# A minibinder at the edge of thioredoxin

Let's begin with a tyrosine. It sat in the last strand of our target, thioredoxin from Oceanotoga, just ahead of the phenylalanine and isoleucine that ended the chain. Every structure and outcome you will meet here was computed, and none was measured in an experiment.

The target sequence: MNLKYFISENCGVCHAMEPKIKKIAEELKINFEVFEISKNKEISGQLLIFTVPVLILFNDNLEIKRWVRNFSMIELKKYLIDYKSYFI

The starting binder: GLRLVKEARLTKPDLDLTAKVYEDDDGNYILSIEKLVVRLNGVTITVINEEYPVKARQRPETIIVGKTEELTVEFTLGVVNGEVKIAVVILKN

That tyrosine was Y86. The binder's seventh strand ran alongside it, with I86, V88 and I90 making backbone hydrogen bonds to target I88, Y86 and K84, respectively. Other binder residues reached a patch around target L62 and E63. Each trial mutated the best binder so far, which I'll call the template.

## Trial 1

T to V at position 76 gave a better predicted binder, which became the template. In strand 6, threonine had rested against target L62, and valine reached I64 too, though that contact came and went in later models. Replacing a hydroxyl with a methyl probably suited these nonpolar neighbors.

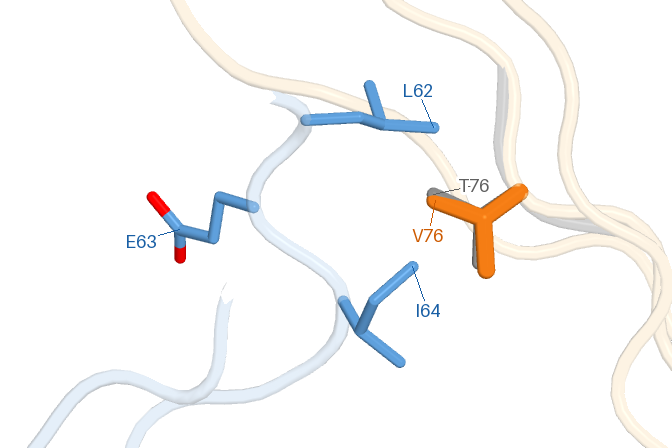
T (gray) to V (orange) at position 76, with target L62, E63 and I64 in blue. Only one of the repeated predictions is pictured each time, with dashes for its possible hydrogen bonds; the description keeps to bonds found in a majority of the models.

## Trial 2

L to K at position 40 and Q to H at position 58 were together expected to enhance affinity, and both were kept. In strand 3, lysine grazed target K84, where leucine had made no lasting contact. In the loop, histidine only brushed target L48, which glutamine had leaned on. These contacts didn't explain the gain, and neither mutation could claim it alone.

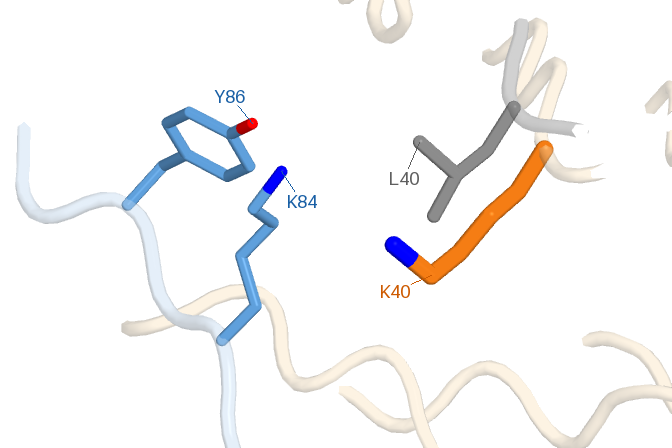
L to K at position 40, with target K84 and Y86.

## Trial 3

R to L at position 59 was predicted to be deleterious, so the template stood. This loop arginine had lain against target L48 and R66 and formed a salt bridge with E63. Leucine kept none of that, suggesting that arginine's reach and charge outweighed any repulsion from R66.

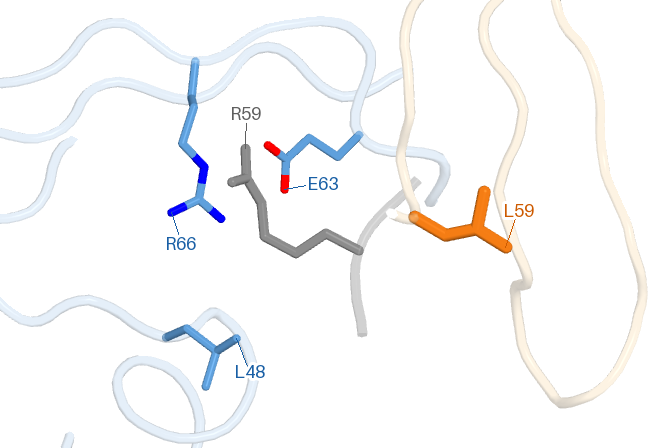
R to L at position 59, with target L48, E63 and R66.

## Trial 4

V to N at position 76, with V to I at position 80, made a far poorer predicted binder and was discarded. Both valines had touched target L62, and V80 also met N61. The mutant could not be placed confidently on the target. A polar amide beside L62 or crowding by isoleucine might have been responsible.

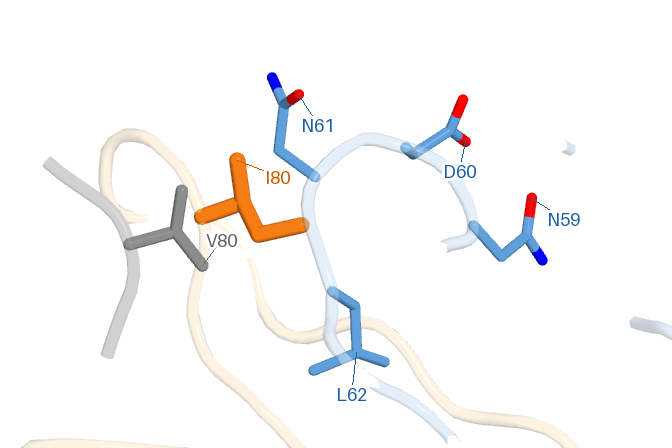
V to I at position 80, with target N59, D60, N61 and L62.

## Trial 5

E to K at position 50 was predicted to be neutral and was not adopted. Neither side chain held on to the target from this spot in strand 4, which may be why reversing the charge mattered so little.

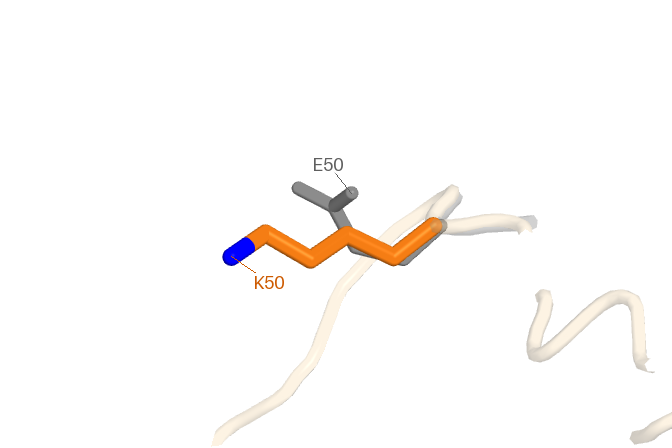
E to K at position 50, with no target residue near enough to draw.

## Trial 6

E to S at position 7 was predicted to be beneficial and joined the template. Glutamate in strand 1 had skimmed target I88, while serine made no persistent contact. Elsewhere, binder K85 settled against target F87, so the benefit may have been indirect.

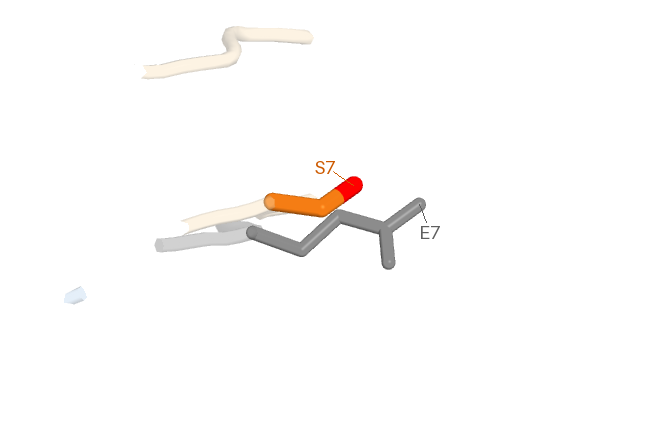
E to S at position 7, with no target residue near enough to draw.

## Trial 7

K to S at position 12 and L to E at position 91 were expected to reduce affinity sharply, and neither was kept. Serine in strand 1 gave up lysine's contact with target Y86. Glutamate in strand 7 retained target Y79 but lost Y83, and binder R59 and K85 also lost packing. Each mutation uncovered an aromatic ring, so either could have contributed.

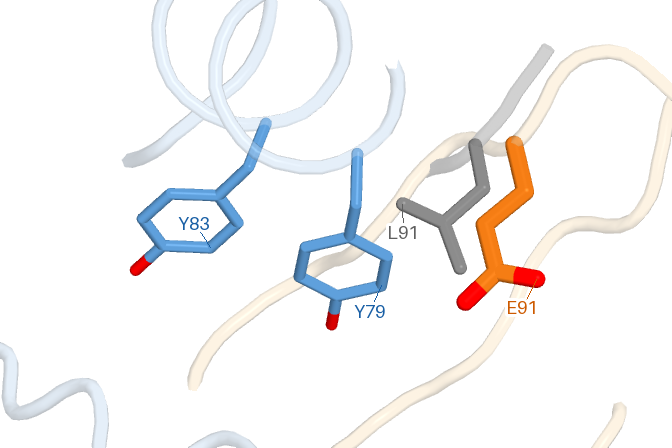
L to E at position 91, with target Y79 and Y83.

## Trial 8

A to L at position 8 yielded a poorer predicted binder and was dropped. Alanine in strand 1 had fitted against target I88, but leucine did not. Binder L15 and V88 picked up I88, while K6 lost it and L10 left target Y86. The larger side chain apparently rearranged a snug fit.

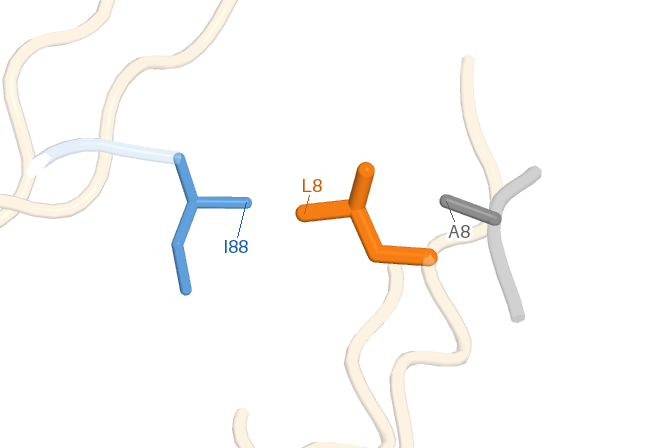
A to L at position 8, with target I88.

## Trial 9

L to R at position 91 was predicted to be harmful, and leucine stayed. It had spanned target Y79 and Y83, whereas arginine met only Y79. Recall that glutamate had done the same: these rings seemed to prefer a nonpolar partner to either charge.

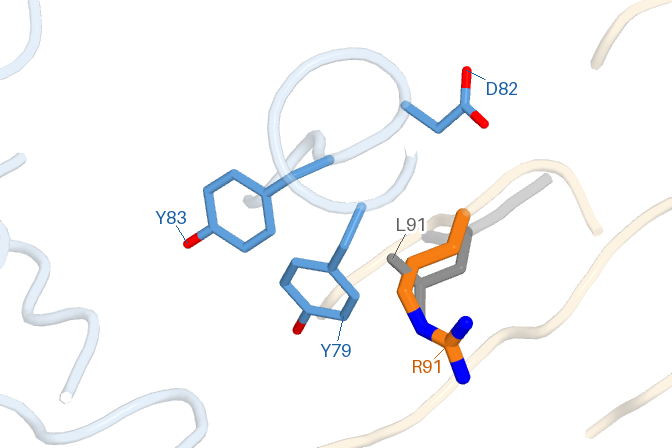
L to R at position 91, with target Y79, D82 and Y83.

## Trial 10

D to R at position 14, with I to R at position 90, was predicted to be strongly deleterious and was set aside. The loop aspartate had formed a salt bridge with target K84, I90 had bonded to that residue's backbone, and both had touched Y86. No reliable bound arrangement emerged. Repulsion between the arginines and K84 was plausible, but their effects could not be separated.

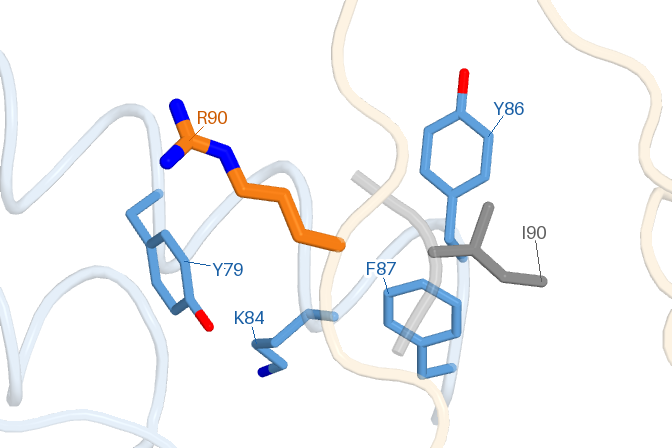
I to R at position 90, with target Y79, K84, Y86 and F87.

## Trial 11

R to E at position 59 was expected to reduce affinity and went no further. Glutamate barely reached target L48, lost the salt bridge to E63 and gained none with R66. As with leucine, the loop probably missed a long, positive side chain.

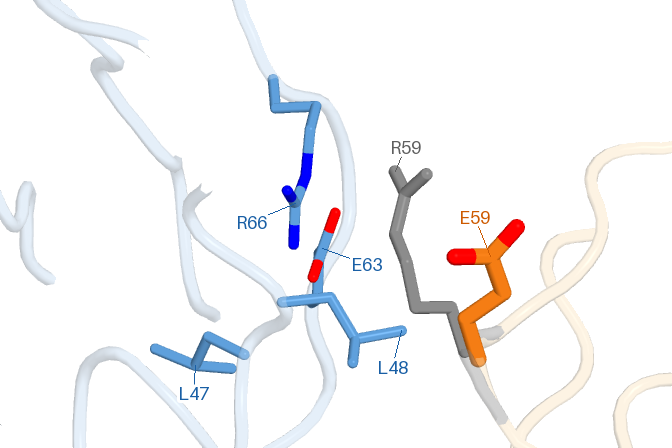
R to E at position 59, with target L47, L48, E63 and R66.

## Trial 12

L to G at position 17 produced a much poorer predicted binder, leaving the template unchanged. Leucine in strand 2 had pressed on target I88, and glycine had no side chain to offer. Binder L10 and K85 lost packing too, so glycine may also have loosened the sheet.

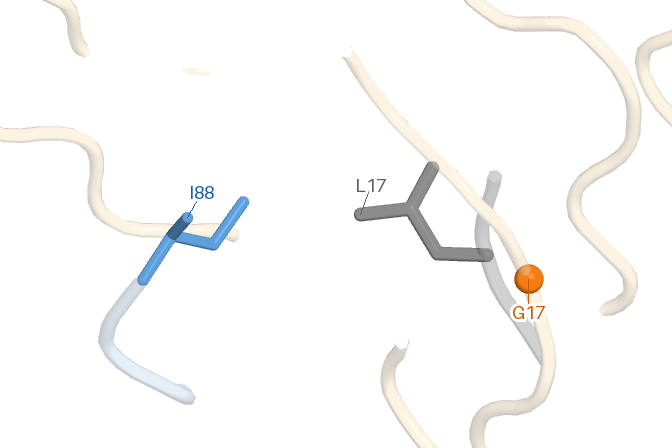
L to G at position 17, with target I88.

## Trial 13

D to Q at position 14 was predicted to be harmful and was not retained. Aspartate's salt bridge to target K84 and hydrogen bond to Y86 gave way to a faint touch on Y86, and binder K6 and A8 let go of target I88. A longer, neutral amide seemed a poor substitute for the carboxylate.

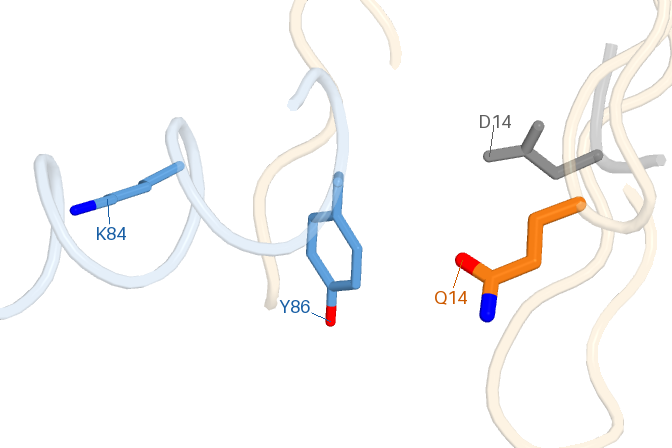
D to Q at position 14, with target K84 and Y86.

## Trial 14

K to F at position 40 gave a poorer predicted binder, so lysine remained. Both side chains only grazed target K84, leaving no local explanation, although binder K85 did lose contact with target F87.

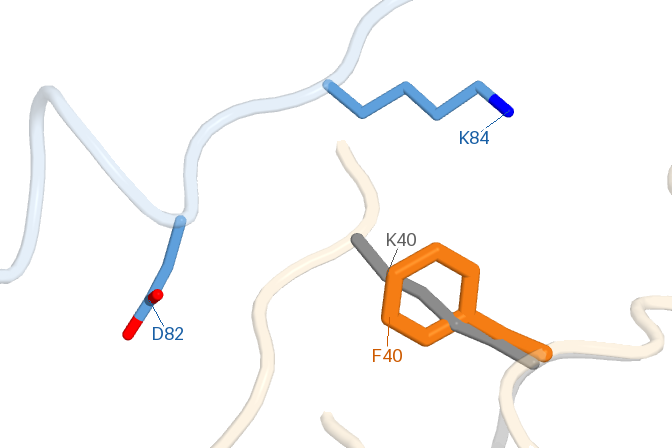
K to F at position 40, with target D82 and K84.

## Trial 15

L to F at position 17 was expected to reduce affinity and was dropped. Phenylalanine lost leucine's contact with target I88, and binder K6 and A8 lost theirs, despite new contacts at K40 and K92. Taken with glycine, this suggested a need for leucine's particular size and shape.

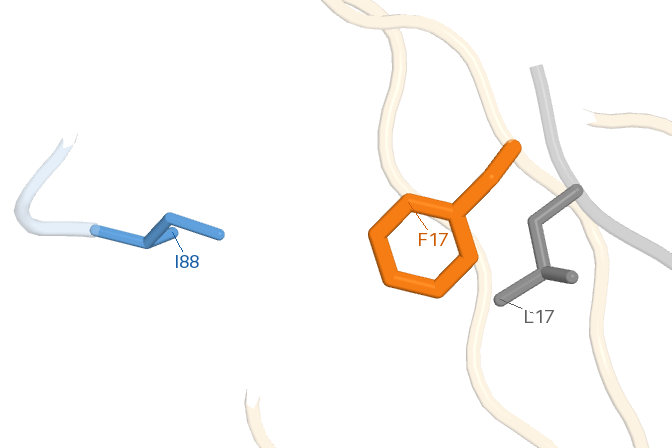
L to F at position 17, with target I88.

## Trial 16

V to Y at position 88 was predicted to be very harmful, and the template kept valine. Tyrosine lay against target F87, but the backbone hydrogen bonding to Y86 disappeared. Binder L10, K12 and D14 also lost interactions with Y86. The bulky ring probably disturbed the strand pairing.

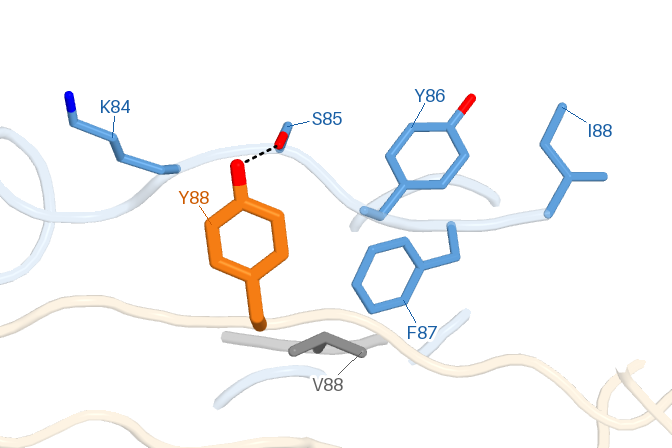
V to Y at position 88, with target K84, S85, Y86, F87 and I88.

## Trial 17

F to Y at position 75 made a far poorer predicted binder and was discarded. Phenylalanine in strand 6 had only brushed target I88. That touch vanished, along with some packing by binder K6, D14 and K85. So slight a direct contact hardly explained the drop; perhaps the added hydroxyl unsettled the binder's core.

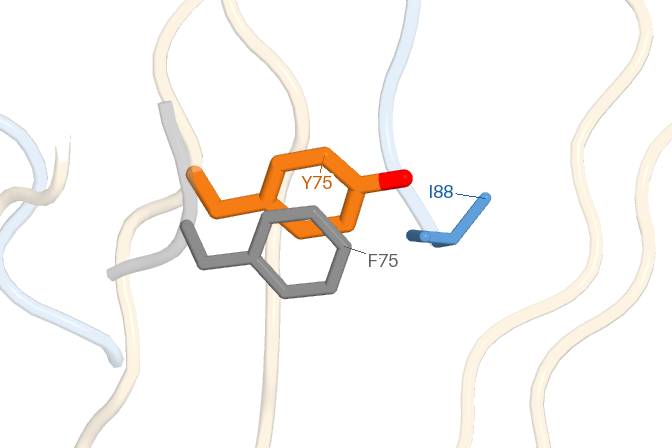
F to Y at position 75, with target I88.

## Trial 18

P to K at position 60 was predicted to be deleterious and was not kept. Proline had touched target L62 and E63, while lysine met only E63, and binder L10, L17 and R59 lost packing. Proline's rigidity may have held this loop in place.

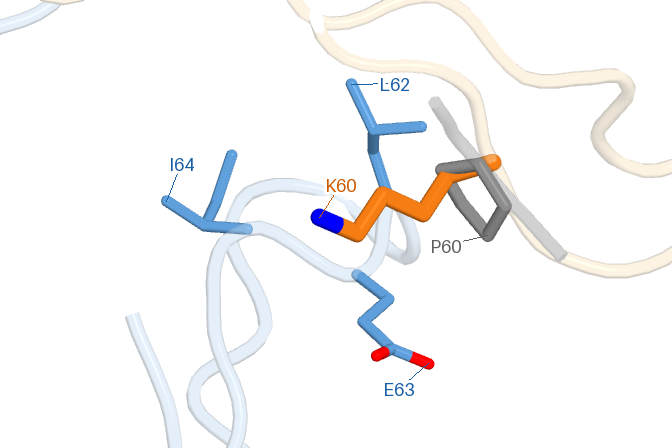
P to K at position 60, with target L62, E63 and I64.

## The resulting design

The best design overall came from trial 6 and was a far better predicted binder than the start, with a confidently modelled interface. It carried E to S at position 7, L to K at position 40, Q to H at position 58 and T to V at position 76.

Its sequence: GLRLVKSARLTKPDLDLTAKVYEDDDGNYILSIEKLVVRKNGVTITVINEEYPVKARHRPETIIVGKTEELTVEFVLGVVNGEVKIAVVILKN

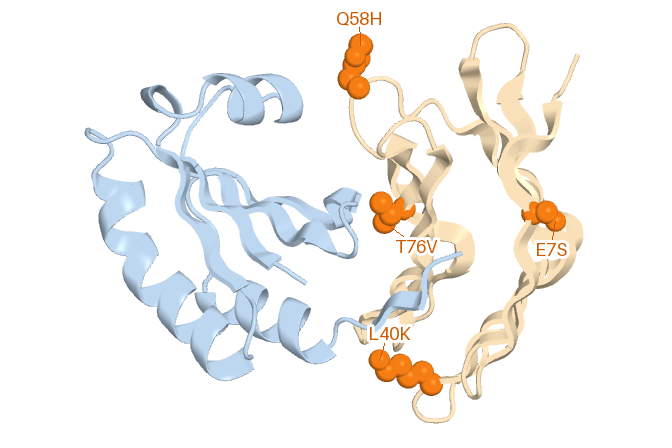
The final complex, with the target in pale blue, the binder in pale orange and side chains that differ from the start as orange spheres.

So what did this target want? The predictions favored a binder strand paired with the target's last strand through positions 86, 88 and 90, with compact valine at 88. Around target I88, they favored a small alanine at 8 and a leucine at 17. Nonpolar L91 suited target Y79 and Y83, while V76 and the rigid P60 suited L62. Charges were favored where they had partners: binder D14 with target K84, and binder R59 with target E63. Binder S7 and the pairing of K40 with H58 were also preferred, for less obvious reasons.

The predictions argued against extra bulk at 8, 17 and 88, glycine at 17, phenylalanine at 40, lysine at 60, a hydroxyl on F75, a charge at 91, and giving up the salt bridges at 14 and 59.